# Reading a nanobody interface on Ribonuclease P protein component 2

The surface this nanobody covers on Ribonuclease P protein component 2 combines a helical face, neighbouring loops and a small part of a strand. Aliphatic and aromatic side chains lie among acidic and basic ones.

Target sequence: MRQVSSMEDKPKTLPASLRAKRRYIIFEVVSEKPIDYIELVGAIWRSFLDFLGELKTSELNFWLIKNLYDPKTQRGIIRCSPDQVEYVRAALSLIDQIGETRALIKVNSVTGTIKSAKKKYLGFTDLTDFEK

Starting nanobody: EVQLVESGGGLVKPGGSLRLSCAASGFTIGSAQMFWFRQAPGKEREFVSAIGTEGDTEYADSVKGRFTISRDNAKNSLYLQMNSLRAEDTAVYYCVTIRVSRGDVRIYWGQGTLVTVSS

The predicted pose of the binder on its target:
């Protein structure tokens, strides 16, 4: 069991409240030209700095998952802690340019598991309701 | 103030191994997301690997299973162990981080270390 620092006499699996909690923000970049991964990460940090100031930004811990960033659709997933979700959503909404490229970021949804995030990530192309 | 200095590159035969190092100064390496990128002649820079502040890692598909990223907080250094090297791995390898400092966000790139994989 990862977490852990298991306490003696705990249940076989740790309760969710004793494990590191994560949230997954599913997003899409809409831009005139493709946006490089490292430039996107930098732009998100810059938006945090502009929006939240230096102290609060230094406390943020987010991860733009590289292997889930699709450069063709520019859809991706950001992992962060639950208490930082609203900061991340707000900072993403304030971006209107990345490098020299006009861009905006649309947040599709937020989930509590990577499995749910991947399902939502794929759901933009799933229009089967109309086909059935 | 922030500096990233790569070392350990060189000439190696296919199938061989190298270990790259990146000595960091001006910040604590364990407090930052750290990356390896590479650039082959005539190509754009590409992602190789990353390690997060919680120790989680990611790898490009082309290197997964052959390369291992790690860090040593006591030495303030980042490493890339490269095994089963191929000609396609020939590139300049860069240590990279992103820092928020003095009211600014900066992407820091080291100077790079050349890895040549050749018969």
């Amino acid at each position: 069991m990862r977490q852990v620092s298991s306490m003696e006499d705990k249940p076989k699996t740790l309760p969710a409240s004793l494990r590191a909690k994560r949230r997954y923000i599913i997003f899409e970049v809409v831009s005139e030209k493709p946006i490089d991964y490292i430039e996107l990460v930098g732009a998100i940090w810059r938006s945090f700095l502009d929006f939240l100031g230096e102290l609060k930004t230094s406390e943020l811990n987010f991860w733009l998952i590289k292997n889930l960033y699709d450069p063709k659709t520019q859809r991706g997933i950001i992992r962060c802690s639950p208490d930082q979700v609203e900061y991340v959503r707000a900072a993403l909404s304030l971006i209107d340019q990345i490098g020299e490229t006009r861009a905006l970021i649309k947040v599709n949804s937020v989930t509590g598991t990577i499995k749910s995030a991947k399902k939502k990530y794929l759901g933009f192309t799933d229009l089967t309701d109309f086909e059935k | 103030e922030v500096q990233l200095v790569e070392s350990g590159g060189g000439l190696v035969k296919p199938g061989g191994s190298l270990r790259l190092s990146c000595a960091a100064s001006g910040f604590t390496i364990g407090s930052a997301q750290m990356f390896w990128f590479r650039q082959a002649p005539g190509k754009e820079r590409e992602f190789v690997s990353a390690i997060g502040t919680e120790g989680d890692t990611e790898y490009a598909d082309s290197v997964k299973g052959r390369f291992t990223i790690s860090r040593d907080n006591a030495k303030n250094s980042l490493y890339l162990q490269m095994n089963s090297l191929r000609a396609e791995d020939t590139a300049v390898y860069y240590c990279v981080t992103i820092r928020v400092s003095r009211g600014d966000v900066r992407i820091y790139w080291g100077q790079g270390t050349l890895v040549t994989v050749s018969s």

Every structure and outcome here is a presumably sensible estimate from a structure prediction model, and none has been measured. Each round compares a variant with the running best, initially the starting design. Residues are numbered sequentially along each chain, not by an antibody scheme.

## Round 1: Q33→N and I98→V

What happens when a CDR1 glutamine and a CDR3 isoleucine each lose a carbon?

Prediction: The variant ranks worse and is set aside. At the start, binder Q33 lies against target W63 and hydrogen-bonds to the backbone of target F62, while binder I98 meets the target helix at I38, V41 and W45. The model cannot place the variant reliably, and neither change can be singled out.

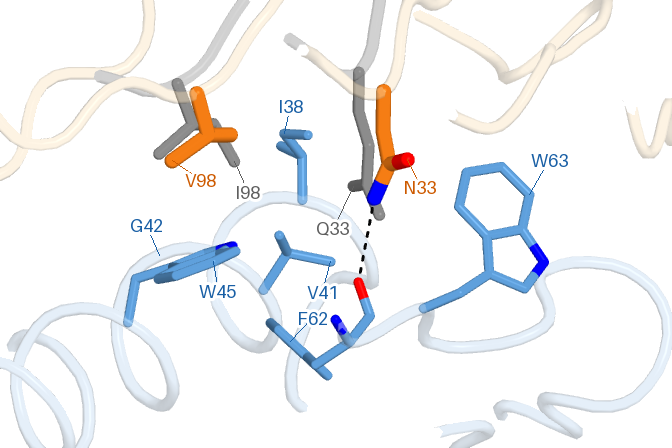
Q33→N and I98→V near target I38, V41, G42, W45, F62 and W63, with old side chains gray, new ones orange and target residues blue. Throughout, dashed lines are the polar contacts of just the one model drawn; a bond that most other predictions lack is treated as absent in the text.

## Round 2: I98→Q and I107→V

How does CDR3 fare with one isoleucine made polar and another shortened?

Prediction: This design is far less likely to bind, by the model, so the start stays. Both isoleucines originally touch target I38. The variant has no trustworthy placement, but an amide at position 98 plausibly suits that hydrophobic patch poorly. The shorter V107 may also contribute.

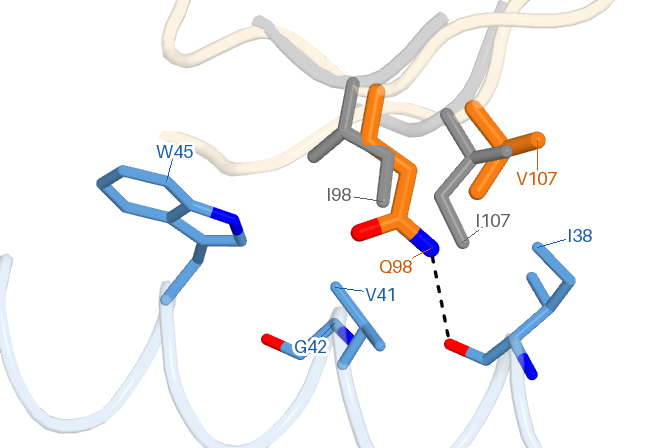
I98→Q and I107→V beside target I38, V41, G42 and W45.

## Round 3: I98→V and G103→R

What if valine at 98 comes with an arginine further along CDR3?

Prediction: The pair gives a better predicted binder, which becomes the running best. V98 keeps target W45 but, in this structure, gives up I38 and V41. The backbone hydrogen bond from G103 to target E54 goes, and R103 only grazes target L49. In CDR2, D56 gains contact with target W63, and E58 with target N67. The binder may settle differently, though neither change can take sole credit.

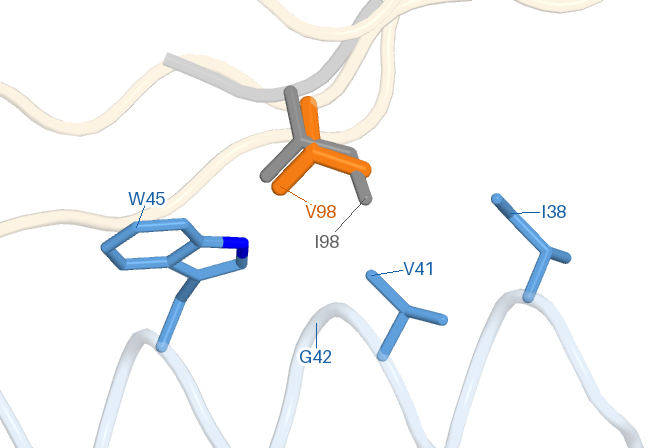
I98→V beside target I38, V41, G42 and W45.

## Round 4: Q33→Y and I51→L

What does an aromatic ring in CDR1 do alongside a leucine in CDR2?

Prediction: The design ranks far worse, and neither change is kept. Y33 retains target W63, reaches W45 and hydrogen-bonds to N61 and the F62 backbone. Binder position 51 skims target W63 before and after, while binder T53 loses its hydrogen bond to target N61. The ring may disturb its neighbours; extra contacts need not mean a better fit.

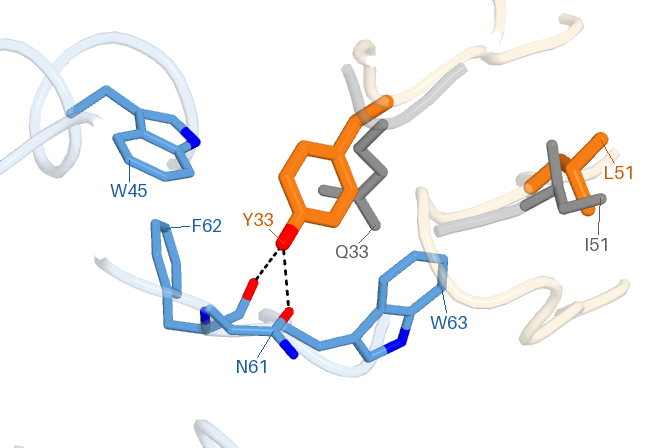
Q33→Y and I51→L with target W45, N61, F62 and W63.

## Round 5: R99→H

Does exchanging a CDR3 arginine for histidine matter?

Prediction: The result is expected to be a far stronger binder, and H99 is carried forward. Neither residue holds a steady contact with the target. Binder Q33, however, now rests against target W45 and hydrogen-bonds to it and to the F62 backbone, while binder D56 leaves target W63. The effect seems indirect, perhaps through the shape that CDR3 adopts with a shorter, mostly neutral side chain.

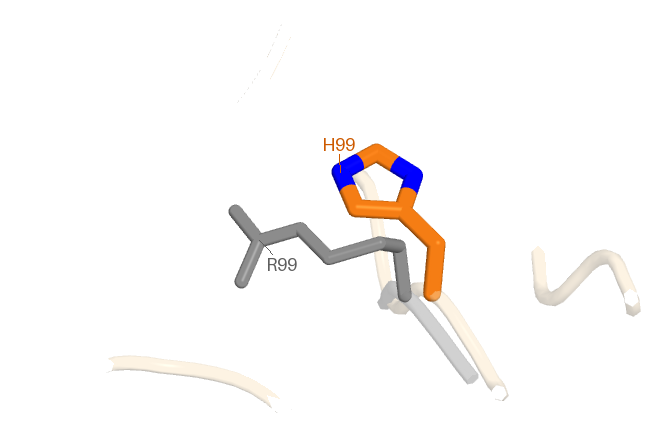
R99→H, with no target residue near enough to show.

## Round 6: A32→Y

What follows when a small CDR1 alanine becomes tyrosine?

Prediction: It ranks better, so Y32 joins the running best. Position 32 makes no lasting target contact in either form. Binder D56 and E58 gain packing against target W63, while Q33 loses the contacts it acquired in round 5. Tyrosine may support the loops from within the binder, but the contacts do not settle the reason.

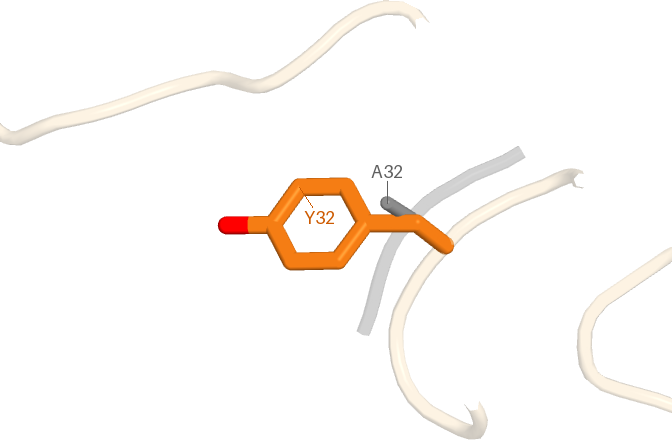
A32→Y, with no target residue close enough to draw.

## Round 7: R102→K

How does lysine compare with arginine at this CDR3 position?

Prediction: The two rank about the same, and R102 stays. Arginine lies against target E54 and forms a salt bridge with it. Lysine keeps the contact and the positive charge without the bridge, which suggests that this bridge adds little.

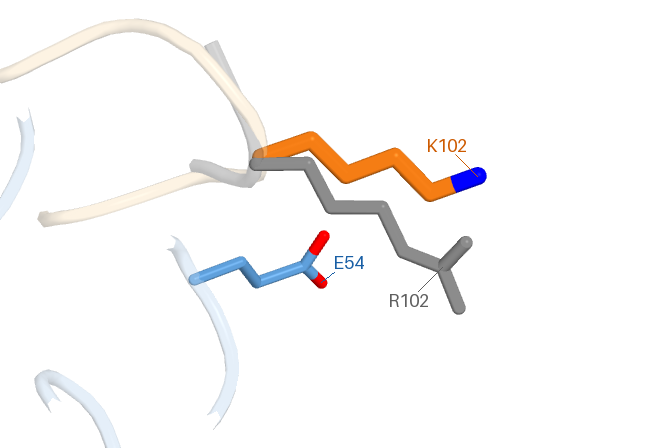
R102→K beside target E54.

## Round 8: T57→I and D104→S

What comes of a more hydrophobic CDR2 and one less acid in CDR3?

Prediction: The variant is a poorer predicted binder and is dropped. Binder T57 only brushes target W63, whereas I57 reaches target V4. Binder D104 forms a salt bridge with target R46, which neutral S104 trades for a faint touch on target L49. That loss may outweigh a new bridge from binder D56 to target R22, although the two changes are not separated.

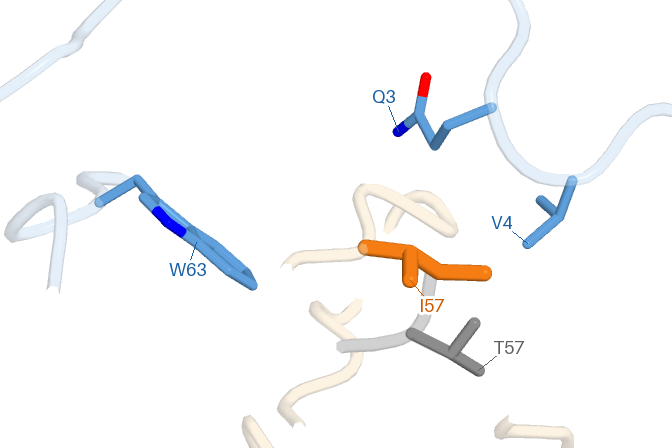
T57→I with target Q3, V4 and W63.

## Round 9: A50→Y and T57→V

How does CDR2 respond to a tyrosine and a valine together?

Prediction: By the model, binding is less likely, so the running best stands. Y50 touches target W63 as alanine does, and V57 loses threonine's slight contact with it. Binder Q33 and D56 leave W63, and E58 loses its hydrogen bond to it, although Q33 regains target W45 and the F62 backbone. A bulky residue at 50 may crowd the other partners of W63.

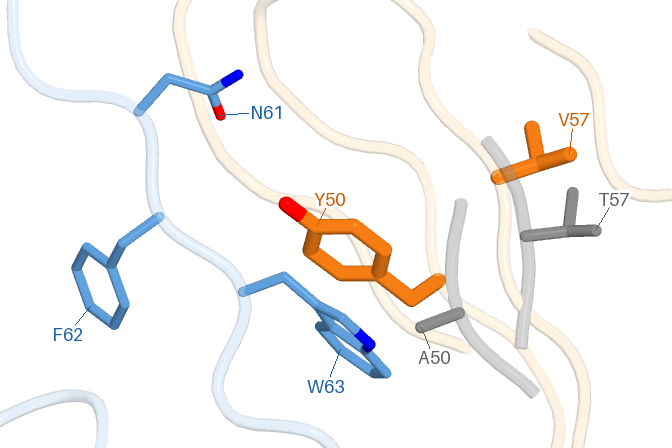
A50→Y and T57→V near target N61, F62 and W63.

## Round 10: Q33→N and I107→T

What if a shorter amide in CDR1 accompanies a threonine in CDR3?

Prediction: A far weaker binder is expected, and both changes are discarded. N33 still meets target W63. T107 keeps target I38 but lacks isoleucine's contact with E39. Binder V98 also parts from target W45, and E58 loses packing against target N67. Together, the smaller residues seem to loosen both the helix and loop sides of the interface.

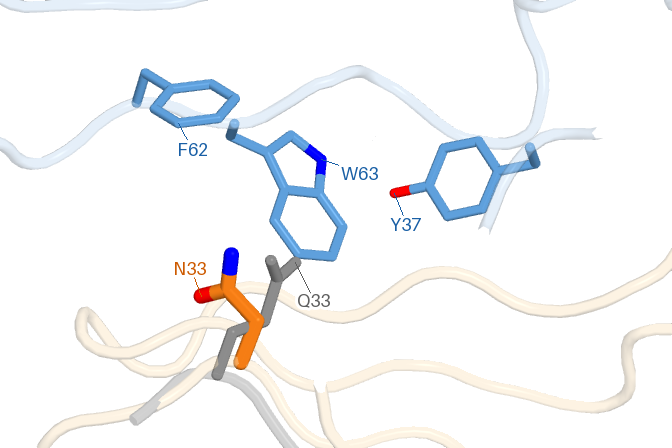
Q33→N near target Y37, F62 and W63.

## Round 11: G30→R

What is the effect of arginine in place of a CDR1 glycine?

Prediction: The ranking is essentially unchanged, and G30 remains. Neither residue engages the target steadily, so the added charge probably has no partner there.

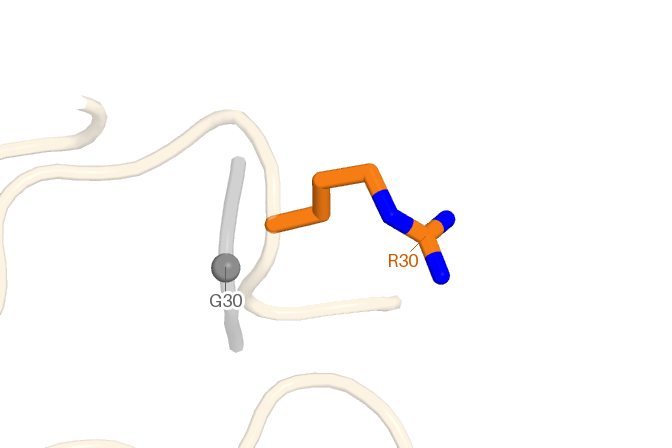
G30→R, with no target residue within drawing distance.

## Round 12: Q33→N

What does the shorter CDR1 amide do alone?

Prediction: It ranks far worse, so Q33 is retained. Asparagine still contacts target W63, but the binder shifts on the target and its D56 loses touch with W63. Since both residues carry an amide, glutamine's extra reach probably matters for seating the binder.

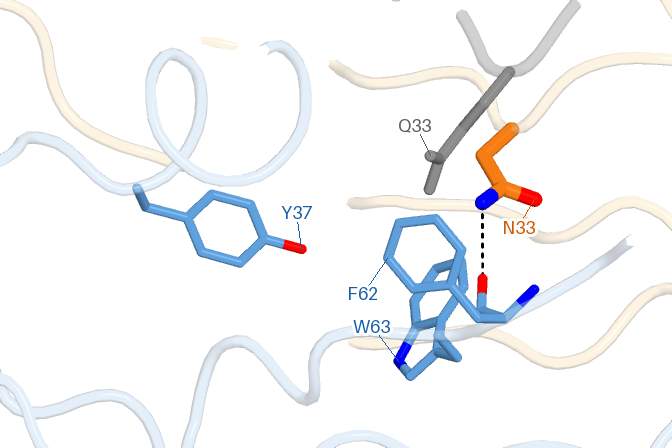
Q33→N beside target Y37, F62 and W63.

## Round 13: F35→N and Y59→F

What happens when CDR1 trades a ring for an amide and CDR2 sheds a hydroxyl?

Prediction: This is a poorer predicted binder and is not kept. F35 sits against target Y37 and I38, which N35 hardly reaches, and binder F37 loses I38 too. Binder D56 and E58 also lose packing, while Q33 and T53 gain hydrogen bonds to target Y37 and N61, respectively. F59 preserves the backbone hydrogen bond to target N67, making position 35 the likelier cause.

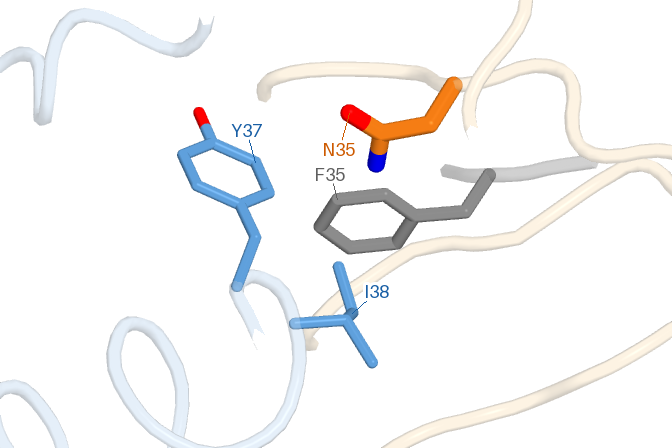
F35→N beside target Y37 and I38.

## Round 14: D56→I

How does a hydrophobic residue compare with this CDR2 aspartate?

Prediction: The variant is expected to be a weaker binder, and D56 stays. Aspartate touches target W63 and forms a salt bridge with target R79. Isoleucine merely leans on R79, and binder E58 loses packing against target N67. An acid appears to suit this spot because it balances the arginine's charge.

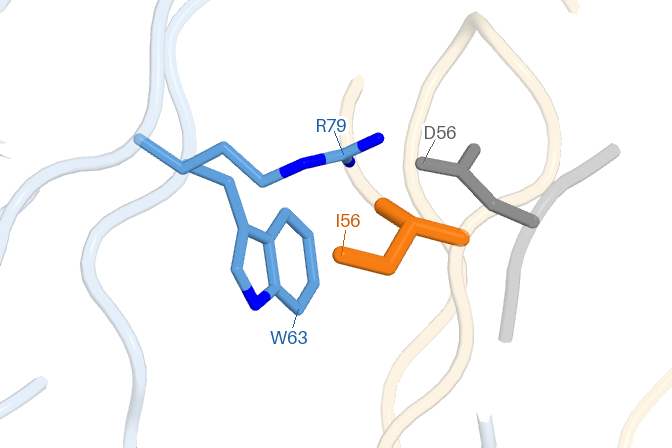
D56→I with target W63 and R79.

## Round 15: F35→L

What if this CDR1 residue stays hydrophobic but is no longer aromatic?

Prediction: The model makes it far less likely to bind, so F35 is kept. Leucine has only glancing contact with target Y37 and I38. Binder F37 loses target I38, I107 loses target E39, and E58 loses packing against target N67. The hydrogen bonds gained in round 13 reappear without rescuing the design. Both replacements suggest that this space calls for phenylalanine's broad ring.

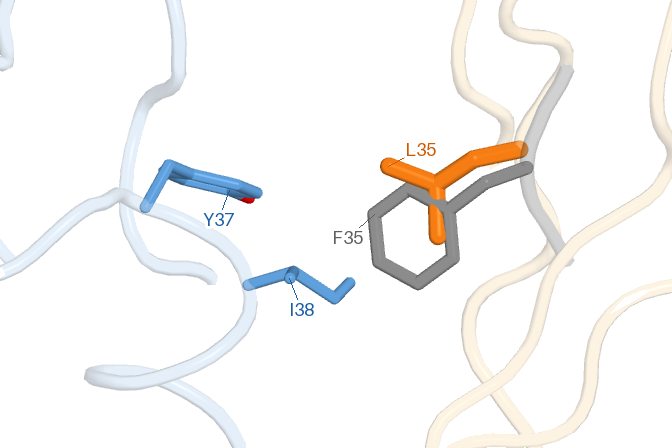
F35→L beside target Y37 and I38.

## Round 16: I29→F and Q33→N

How does asparagine at 33 fare with a phenylalanine earlier in CDR1?

Prediction: The pair ranks worse, leaving the running best in place. Position 29 has no steady target contact before or after. N33 stays against target W63 while binder D56 loses it, echoing round 12. The contacts do not explain why the drop is smaller here.

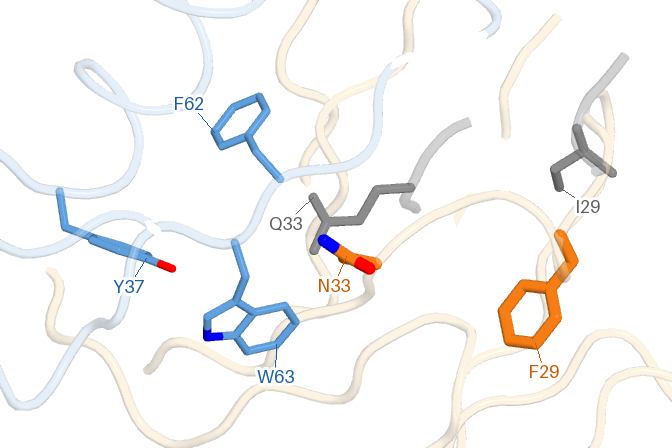
I29→F and Q33→N, shown with target Y37, F62 and W63.

## The final design: A32→Y, I98→V, R99→H and G103→R

The overall best is the design from round 6. It is a far better predicted binder than the start, and its interface is modelled with confidence.

Final sequence: EVQLVESGGGLVKPGGSLRLSCAASGFTIGSYQMFWFRQAPGKEREFVSAIGTEGDTEYADSVKGRFTISRDNAKNSLYLQMNSLRAEDTAVYYCVTVHVSRRDVRIYWGQGTLVTVSS

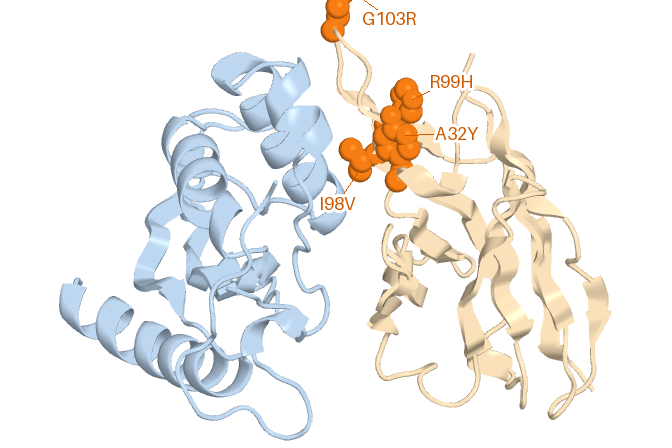
The whole final complex, with the target pale blue, the binder pale orange and side chains that differ from the start as orange spheres.

## What this target wants from a binder

On the target helix, the predictions favor hydrophobic cover. Binder F35 sets an aromatic ring against target Y37 and I38, supported by binder F37. In CDR3, V96, V98, V100, V105 and I107 cover the face from target I38 to L49.

Around target W63, they favor a close fit: glutamine at binder position 33 and probably a small residue at 50. Binder acids complement the nearby loops and strand, with D56 meeting target R79, E54 meeting target R22, and E58 hydrogen-bonding to target W63 and N67. Binder D104 pairs with target R46 on the helix. Of these acids, only D56 is tested alone.

Away from direct contact, the predictions favor binder H99 and Y32, and are indifferent to arginine at 30 or lysine at 102. They argue against shortening Q33, removing the F35 ring or making D56 hydrophobic. Less directly, paired changes warn against bulk at 33 or 50 and polar residues at 98 or 107.